Shaping a nanobody against an ImmA/IrrE metallo-endopeptidase

The target is an ImmA/IrrE family metallo-endopeptidase from an unclassified Schaalia, possibly just one domain of it: MKLHEVEDAIAAHGVDIIETEYVADGIWGCYMKPMRLILVRHGLTHAARTATLLHELEHVKNGDEGHQSPRAEARINRRVARTLIAPDDWAAATRAHMQPTVEGLAVELDVPVWVVVAYVESLSLFM

The starting binder is a nanobody of 113 residues: QVQLQESGGGLVQAGGSLRLSCAASGNISSIDLMGWYRQAPGKEREFVAAIDSGGNATYADSVKGRFTISRDNAKNTVYLQMNSLKPEDTAVYYCASIYNNYWGQGTQVTVSS

The predicted pose of the binder on its target:
Amino acid sequence: MKLHEVEDAIAAHGVDIIETEYVADGIWGCYMKPMRLILVRHGLTHAARTATLLHELEHVKNGDEGHQSPRAEARINRRVARTLIAPDDWAAATRAHMQPTVEGLAVELDVPVWVVVAYVESLSLFM
Amino acid sequence: QVQLQESGGGLVQAGGSLRLSCAASGNISSIDLMGWYRQAPGKEREFVAAIDSGGNATYADSVKGRFTISRDNAKNTVYLQMNSLKPEDTAVYYCASIYNNYWGQGTQVTVSS
């Protein structure tokens, strides 16, 4: 999905997006359901912003409010990763490297590191 | 325990200006994200503007270029300067402490054509 498509989907749910430097430490974004807002960290790369907003859009679709379990968050992250990484692109990227690292694959695939990690996790769940 | 009190609403002709104030009292965090929402009759409350403690502001598309949010941290007060007002800006305007989910009681803004 392209960034503008994610932004359009969020708007279709009646949710506004604001950028701030004052998102919680270590967090790139959050969905504040009572305020109908997604907060996103200012200064994210195009790739990081796309992945962050797609993650928050899953919370919007679920109607989530407040803390979600680590299992629920991980499920969302795997869905985001499967949306952002096509299987053919994954196969090409892993073949392009003698010993691929998560960081190297993230650069090659133009996604945040956490997306690569979630993609790998989603593959193991098919076993 | 935070109380938010809006003031500055009223009746104004289209093209006119109003300045809303929101005074915060109690234990409010200096890092809090402060905002304005509005609710027109028969409609859902909608986002208007927000400002973080560093002064970075965000606006709804419908008000960009006409409204300016500002804050005075020493007075714990947030302002909304509303210029070039239109009849569709008619609403009750609410101040919000976004991180704490506190709301003011609202101030009526009515823009006549």
């Amino acid at each position: 999905m392209k960034l503008h498509e994610v932004e359009d989907a969020i708007a279709a749910h009646g949710v506004d997006i604001i950028e701030t430097e004052y998102v919680a430490d270590g967090i790139w974004g959050c969905y504040m359901k009572p305020m109908r807002l997604i907060l996103v960290r200012h200064g994210l790369t195009h790739a990081a912003r796309t992945a962050t907003l797609l993650h928050e859009l899953e919370h919007v679709k679920n109607g989530d409010e407040g803390h979600q379990s680590p299992r629920a968050e991980a499920r969302i992250n795997r869905r985001v990763a499967r949306t952002l990484i096509a299987p053919d692109d994954w196969a090409a990227a892993t073949r392009a490297h003698m010993q691929p690292t998560v960081e190297g694959l993230a650069v090659e695939l133009d996604v945040p590191v956490w997306v690569v990690v979630a993609y790998v996790e989603s593959l193991s769940l098919f076993m | 325990q935070v109380q938010l009190q809006e003031s500055g609403g009223g009746l104004v002709q289209a093209g006119g200006s109003l300045r809303l104030s929101c005074a915060a009292s109690g234990n409010i965090s200096s890092i809090d994200l402060m905002g304005w929402y509005r609710q027109a009759p028969g409609k859902e409350r909608e986002f208007v503007a927000a400002i973080d403690s560093g002064g970075n502001a965000t606006y709804a598309d419908s008000v960009k270029g006409r409204f300016t949010i500002s804050r005075d941290n020493a007075k714990n007060t947030v302002y909304l300067q509303m210029n070039s007002l239109k009849p569709e800006d008619t609403a009750v305007y609410y101040c919000a402490s976004i991180y704490n989910n506190y709301w003011g009681q609202g101030t009526q803004v009515t823009v006549s054509s």

The site spans the target's strand residues D16, I18, E19, T20, M32, R36, L37 and L39, loop residues E21, Y22 and H42, and helical P34 and M35. The nanobody, numbered sequentially along its chain, meets it with all three CDR loops and its framework, where Y37 and R45 hydrogen bond to the target, E44 forms a salt bridge with target R36, and F47 and W103 add aromatic contacts.

All structures and binding changes here come from a computational model, and none is measured. Each step is compared with the best design so far, called the template.

What does A to L at position 50, in CDR2, do? It is predicted to impair binding. The alanine only grazes target I18, and with leucine the model finds no reliable placement for the nanobody. There may be too little room for the larger side chain.

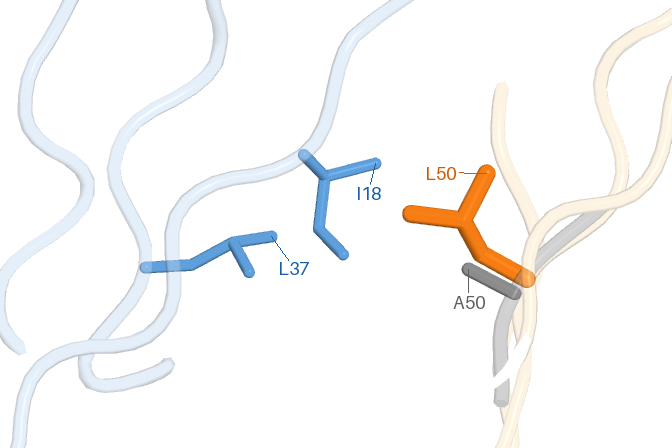
A to L at position 50 near target I18 and L37, with the old side chain in gray, the new one in orange and target residues in blue. The close-ups each come from a single predicted structure, whose polar contacts are dashed; only those that persist from model to model count as bonds in the text.

How about L to N at position 33, in CDR1, together with I to L at position 98, in CDR3? The pair makes a poorer predicted binder. In the template, L33 rests against target L39, and I98 against target M35 and L37. The variant's pose is uncertain. Lost hydrophobic contact at 33 or altered branching at 98 could be responsible.

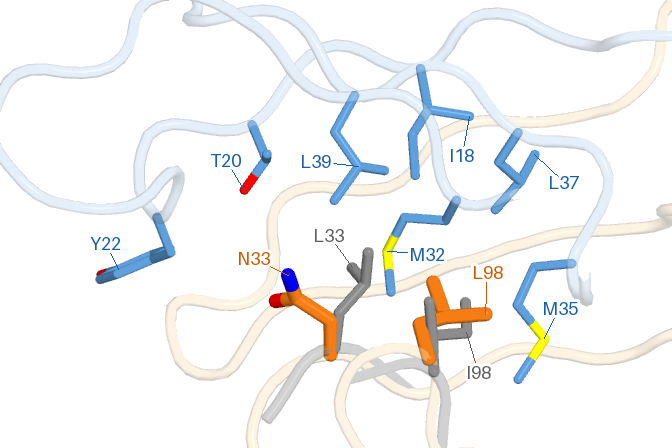
L to N at position 33 and I to L at position 98, laid onto the template's pose near target M35, L37 and L39.

What comes of two CDR2 replacements, S to F at position 53 and T to S at position 58? Predicted affinity is higher, and this becomes the template. S53 hardly reaches target Y22, whereas phenylalanine lies against it, and the binder's G54 backbone gains a hydrogen bond to the same tyrosine. Serine at 58 keeps threonine's contact with target I18. Better coverage of Y22 is a plausible cause, though neither replacement is tested alone.

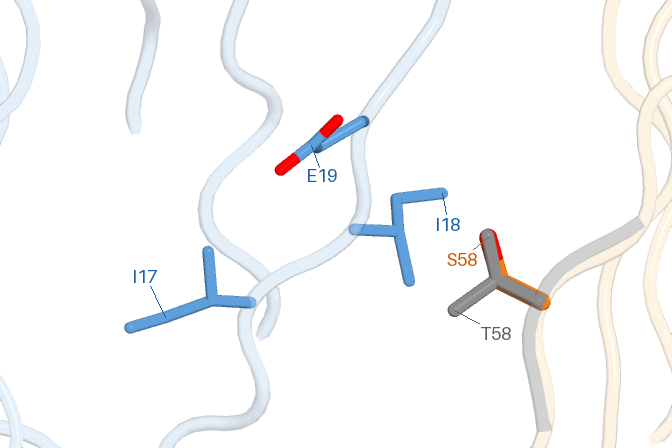
T to S at position 58, beside target I17, I18 and E19.

What happens with Y to L at position 99, in CDR3? The design is far more likely to bind, by the model, and leucine is carried forward. The tyrosine touches target Y22 and L39 and hydrogen bonds to the Y22 backbone, while leucine merely brushes those residues and target M32. The binder's D52 and G54 lose their hydrogen bonds too, but its D32 now meets target Y22 and its W103 reaches target P34. Removing a bulky ring may let the surrounding interface settle better.

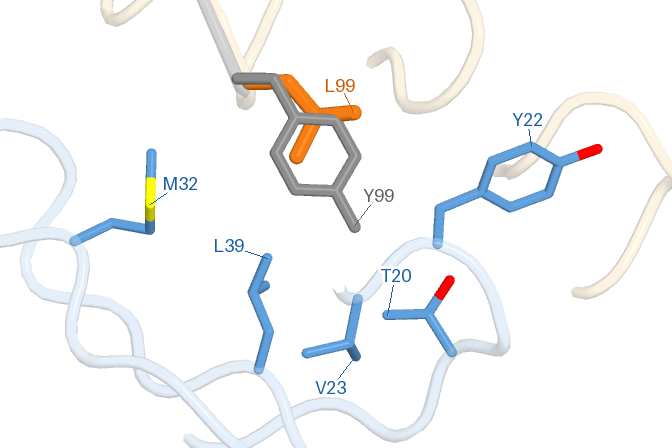
Y to L at position 99, near target Y22, M32 and L39.

And I to N at position 98? This is computed to be strongly unfavorable. Isoleucine sits against target M35 and L37, and with asparagine no dependable pose emerges. A polar amide probably pays to shed its water here and finds no hydrogen bond partner in return.

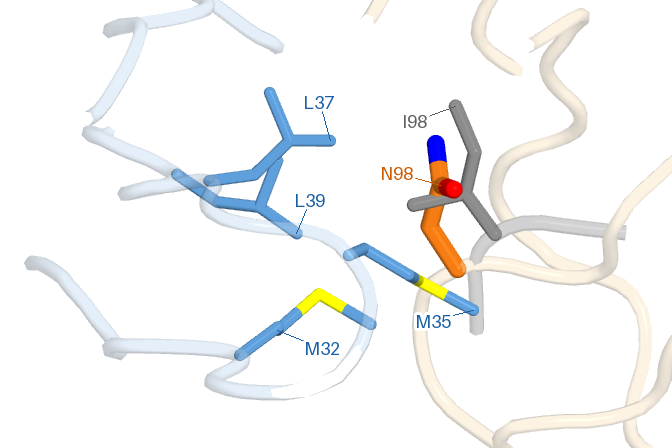
I to N at position 98, near target M35 and L37.

How does S to K at position 58 fare? Predicted affinity is much lower. Lysine still touches target I18, as serine does, but the binder's L33 loses I18 and its W103 loses target P34. A long, charged side chain may nudge the nanobody out of place where short serine or threonine fits.

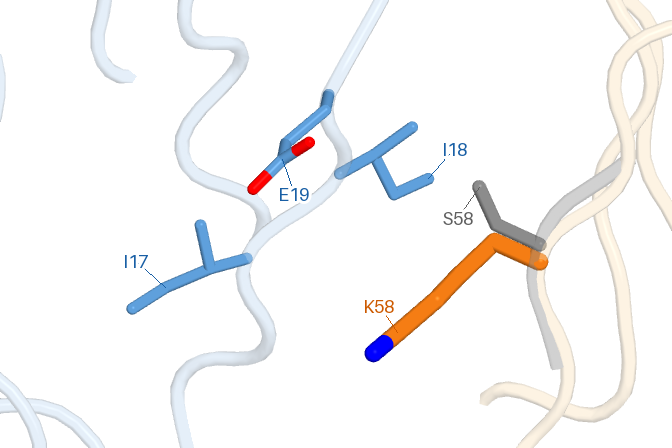
S to K at position 58, beside target I17, I18 and E19.

What about L to F at position 99? It is predicted to impair binding severely. Phenylalanine presses on target L39, which leucine only skims, and the binder's D52 regains a hydrogen bond to target T20. However, the D32 and W103 contacts that arrived with leucine vanish, as does the salt bridge from binder E44 to target R36. As with tyrosine, a ring here seems to cost contacts elsewhere.

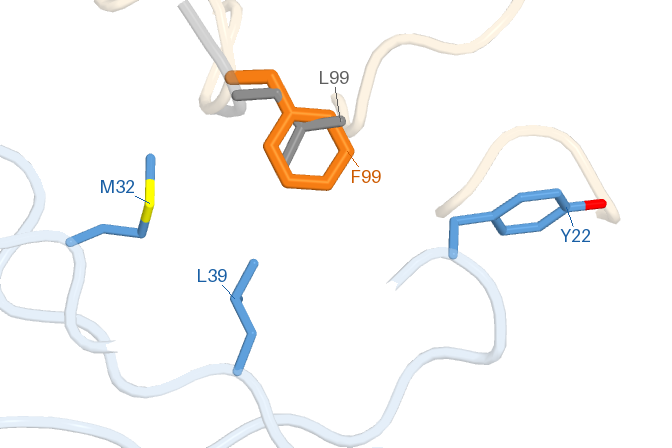
L to F at position 99, near target Y22, M32 and L39.

What follows from I to D at position 98 with L to M at position 99? The result is a far poorer predicted binder. The model cannot place it with confidence, so the new contacts are unknown. A charge where isoleucine meets target M35 and L37 is the likelier culprit, given the asparagine result, but methionine's share cannot be separated.

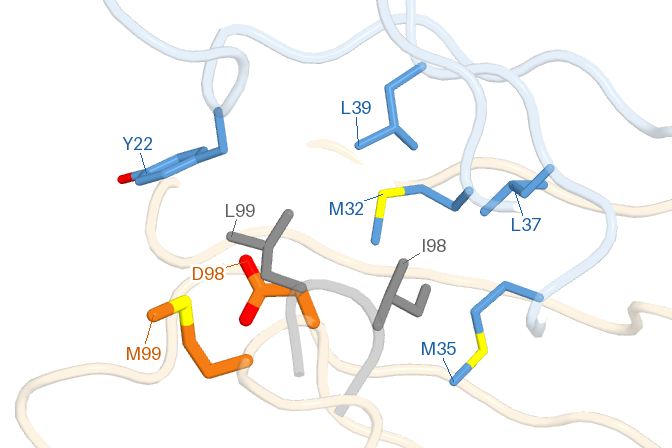
I to D at position 98 and L to M at position 99, laid onto the template's pose near target M32, M35, L37 and L39.

What is the effect of G to D at position 54 and N to R at position 56, both in CDR2? Together they are computed to be favorable, and both enter the template. Glycine has only a glancing contact with target Y22, while aspartate leans on it and forms a hydrogen bond. Asparagine has no lasting partner, while the longer arginine lies against target H42 and hydrogen bonds to it. These added polar contacts apparently outweigh binder W103 losing target P34.

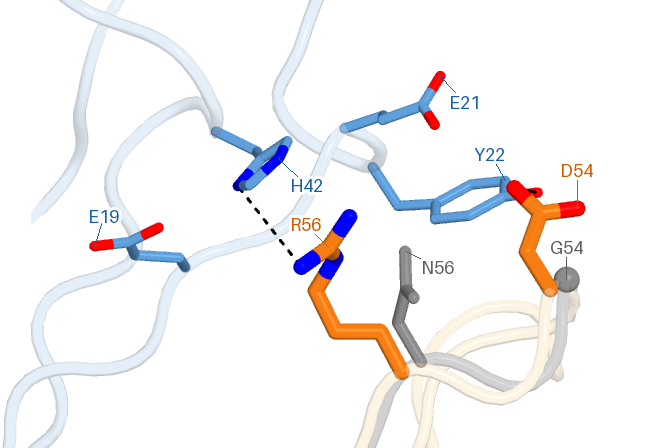
G to D at position 54 and N to R at position 56, with target E19, E21, Y22 and H42.

What does L to F at position 33 bring? The nanobody is much less likely to bind, by the model. Phenylalanine keeps leucine's contacts with target I18 and L39 and adds T20, and binder E44 draws against target R36, but binder D32 loses target Y22. The ring may be too large for this spot, although the contacts alone hardly explain so steep a drop.

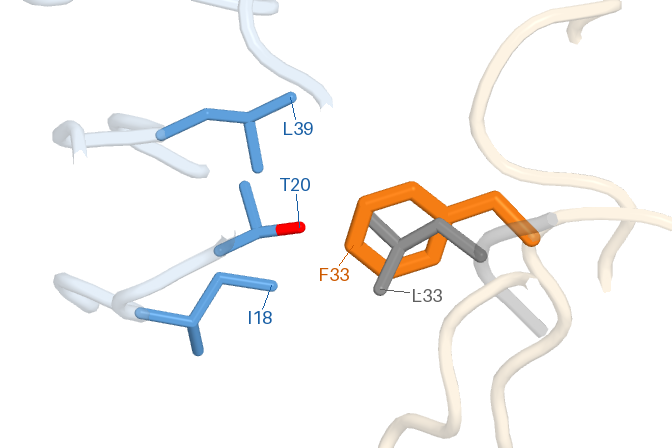
L to F at position 33, among target I18, T20 and L39.

Suppose R to N at position 56 is combined with L to Y at position 99? Predicted affinity is lower with these two starting residues restored. Position 56 lets go of target H42. Tyrosine, unlike the lightly touching leucine, lies against target Y22 and L39 and hydrogen bonds to the backbone of Y22 and V23. Either reversal could contribute, and the result agrees with the earlier preference for leucine.

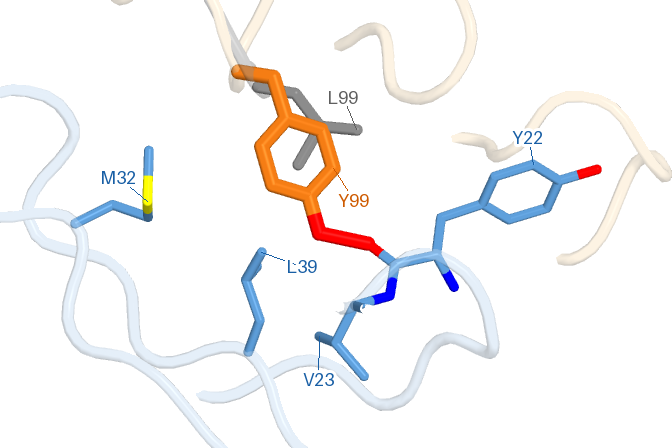
L to Y at position 99, near target Y22, V23, M32 and L39.

How does D to N at position 52, in CDR2, turn out? It is computed to be highly unfavorable. Aspartate lies against target Y22, and the similarly sized asparagine leaves the model without a trustworthy pose. The carboxylate may matter, perhaps for the loop's shape, but the contacts do not show why.

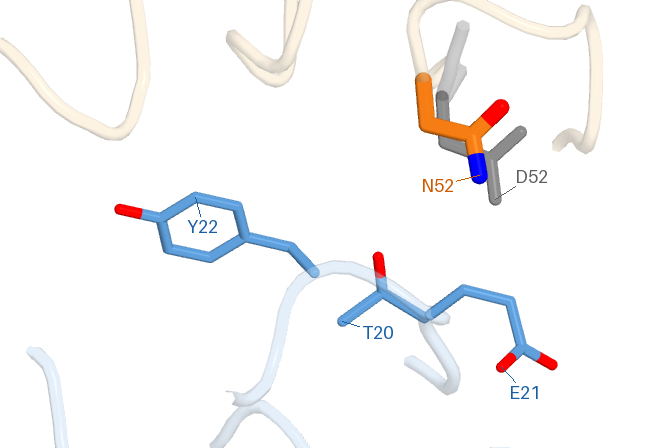
D to N at position 52, near target T20, E21 and Y22.

What about D to E at position 32, in CDR1, with D to S at position 52? This is a poorer predicted binder. Both positions still touch target Y22, and the binder's L99 and W103 gain contact with target Y22 and P34, respectively. Yet binder F53 and D54 both lose Y22, hydrogen bond included. That fits a role for D52 in positioning CDR2, though the glutamate may contribute.

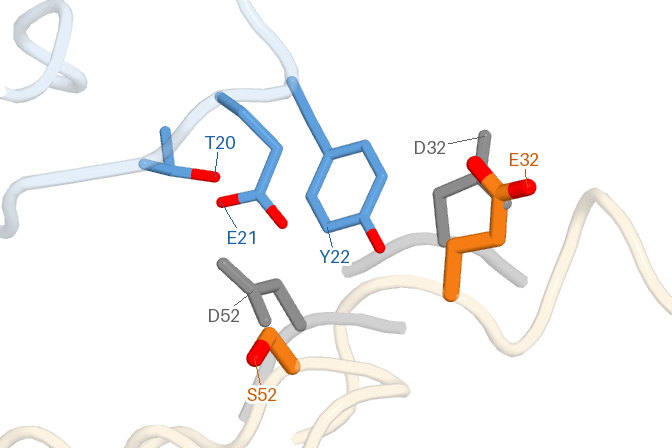
D to E at position 32 and D to S at position 52, near target T20, E21 and Y22.

What happens with D to K at position 32 and A to T at position 57, in CDR2? Predicted affinity is essentially unchanged, and the template stays. Lysine touches target Y22 as aspartate does, and neither residue at 57 holds onto the target. Binder R56 gains target E19, while binder A96 loses target M35. The charge at 32 seems to matter little, unless the two replacements offset each other.

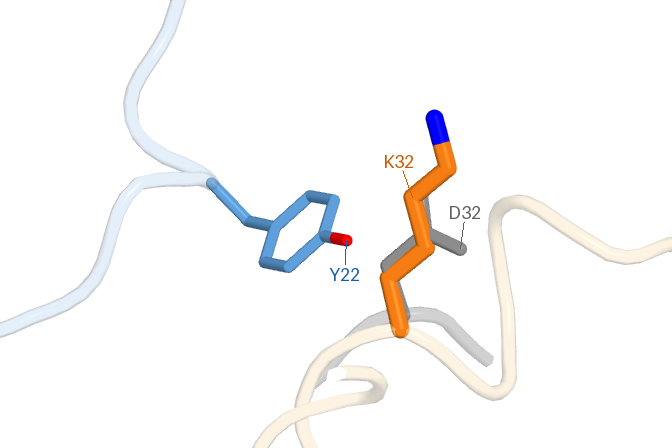
D to K at position 32, beside target Y22.

And F to I at position 53? The design is about as likely to bind, by the model, so phenylalanine is kept. Both side chains rest on target Y22, suggesting that hydrophobic bulk serves here without an aromatic ring.

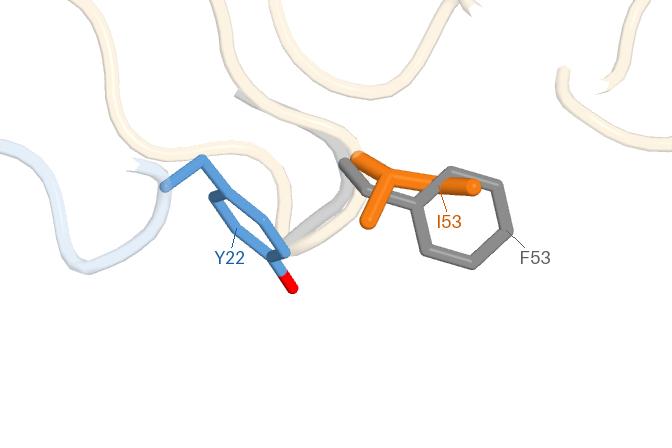
F to I at position 53, beside target Y22.

What comes of L to W at position 33 with D to G at position 52? The pair is predicted to impair binding greatly. L33 touches target I18 and L39, and D52 touches target Y22, but the variant has no credible pose. Tryptophan may crowd the strand surface and glycine may loosen CDR2, and either would fit the earlier single replacements.

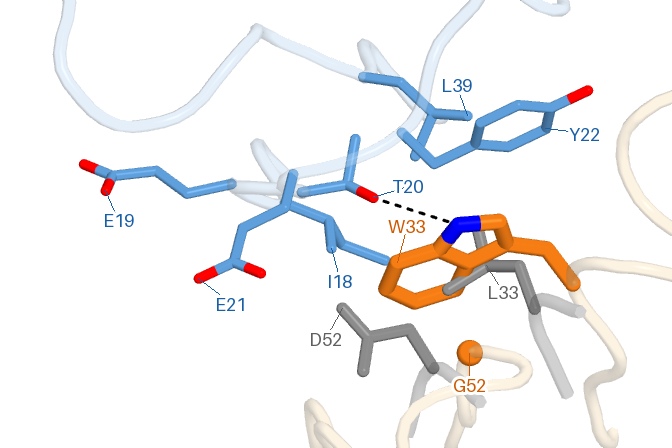
L to W at position 33 and D to G at position 52, near target I18, T20, Y22 and L39.

The best design carries F53, D54, R56, S58 and L99. It is a far better predicted binder than the start, with moderate confidence in its modelled interface. Its sequence is: QVQLQESGGGLVQAGGSLRLSCAASGNISSIDLMGWYRQAPGKEREFVAAIDFDGRASYADSVKGRFTISRDNAKNTVYLQMNSLKPEDTAVYYCASILNNYWGQGTQVTVSS

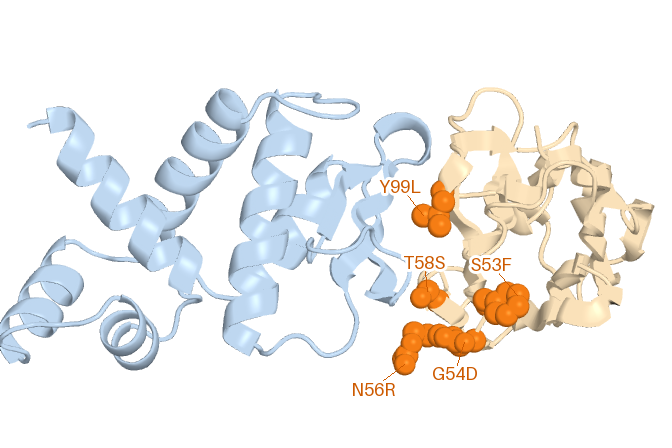
The final complex, with the target in pale blue, the binder in pale orange and side chains that differ from the start as orange spheres.

Against this target, the predictions favor medium-sized aliphatic side chains over the hydrophobic patch: binder L33 on target I18 and L39, I98 on target M35 and L37, and a lightly touching L99. Around target Y22 they favor aspartate at binder position 52 and a hydrophobic F or I at 53, with D54 and R56, gained as a pair, hydrogen bonding to target Y22 and H42. Binder positions 50 and 58, beside target I18, do best small. The framework's Y37, E44, R45, F47 and W103 also carry the interface, though none is varied here.

The predictions argue against aromatic rings at binder positions 33 and 99, polar or charged residues at 98, leucine at 50, lysine at 58 and giving up D52. Extra contacts at one position help little if its neighbors lose theirs.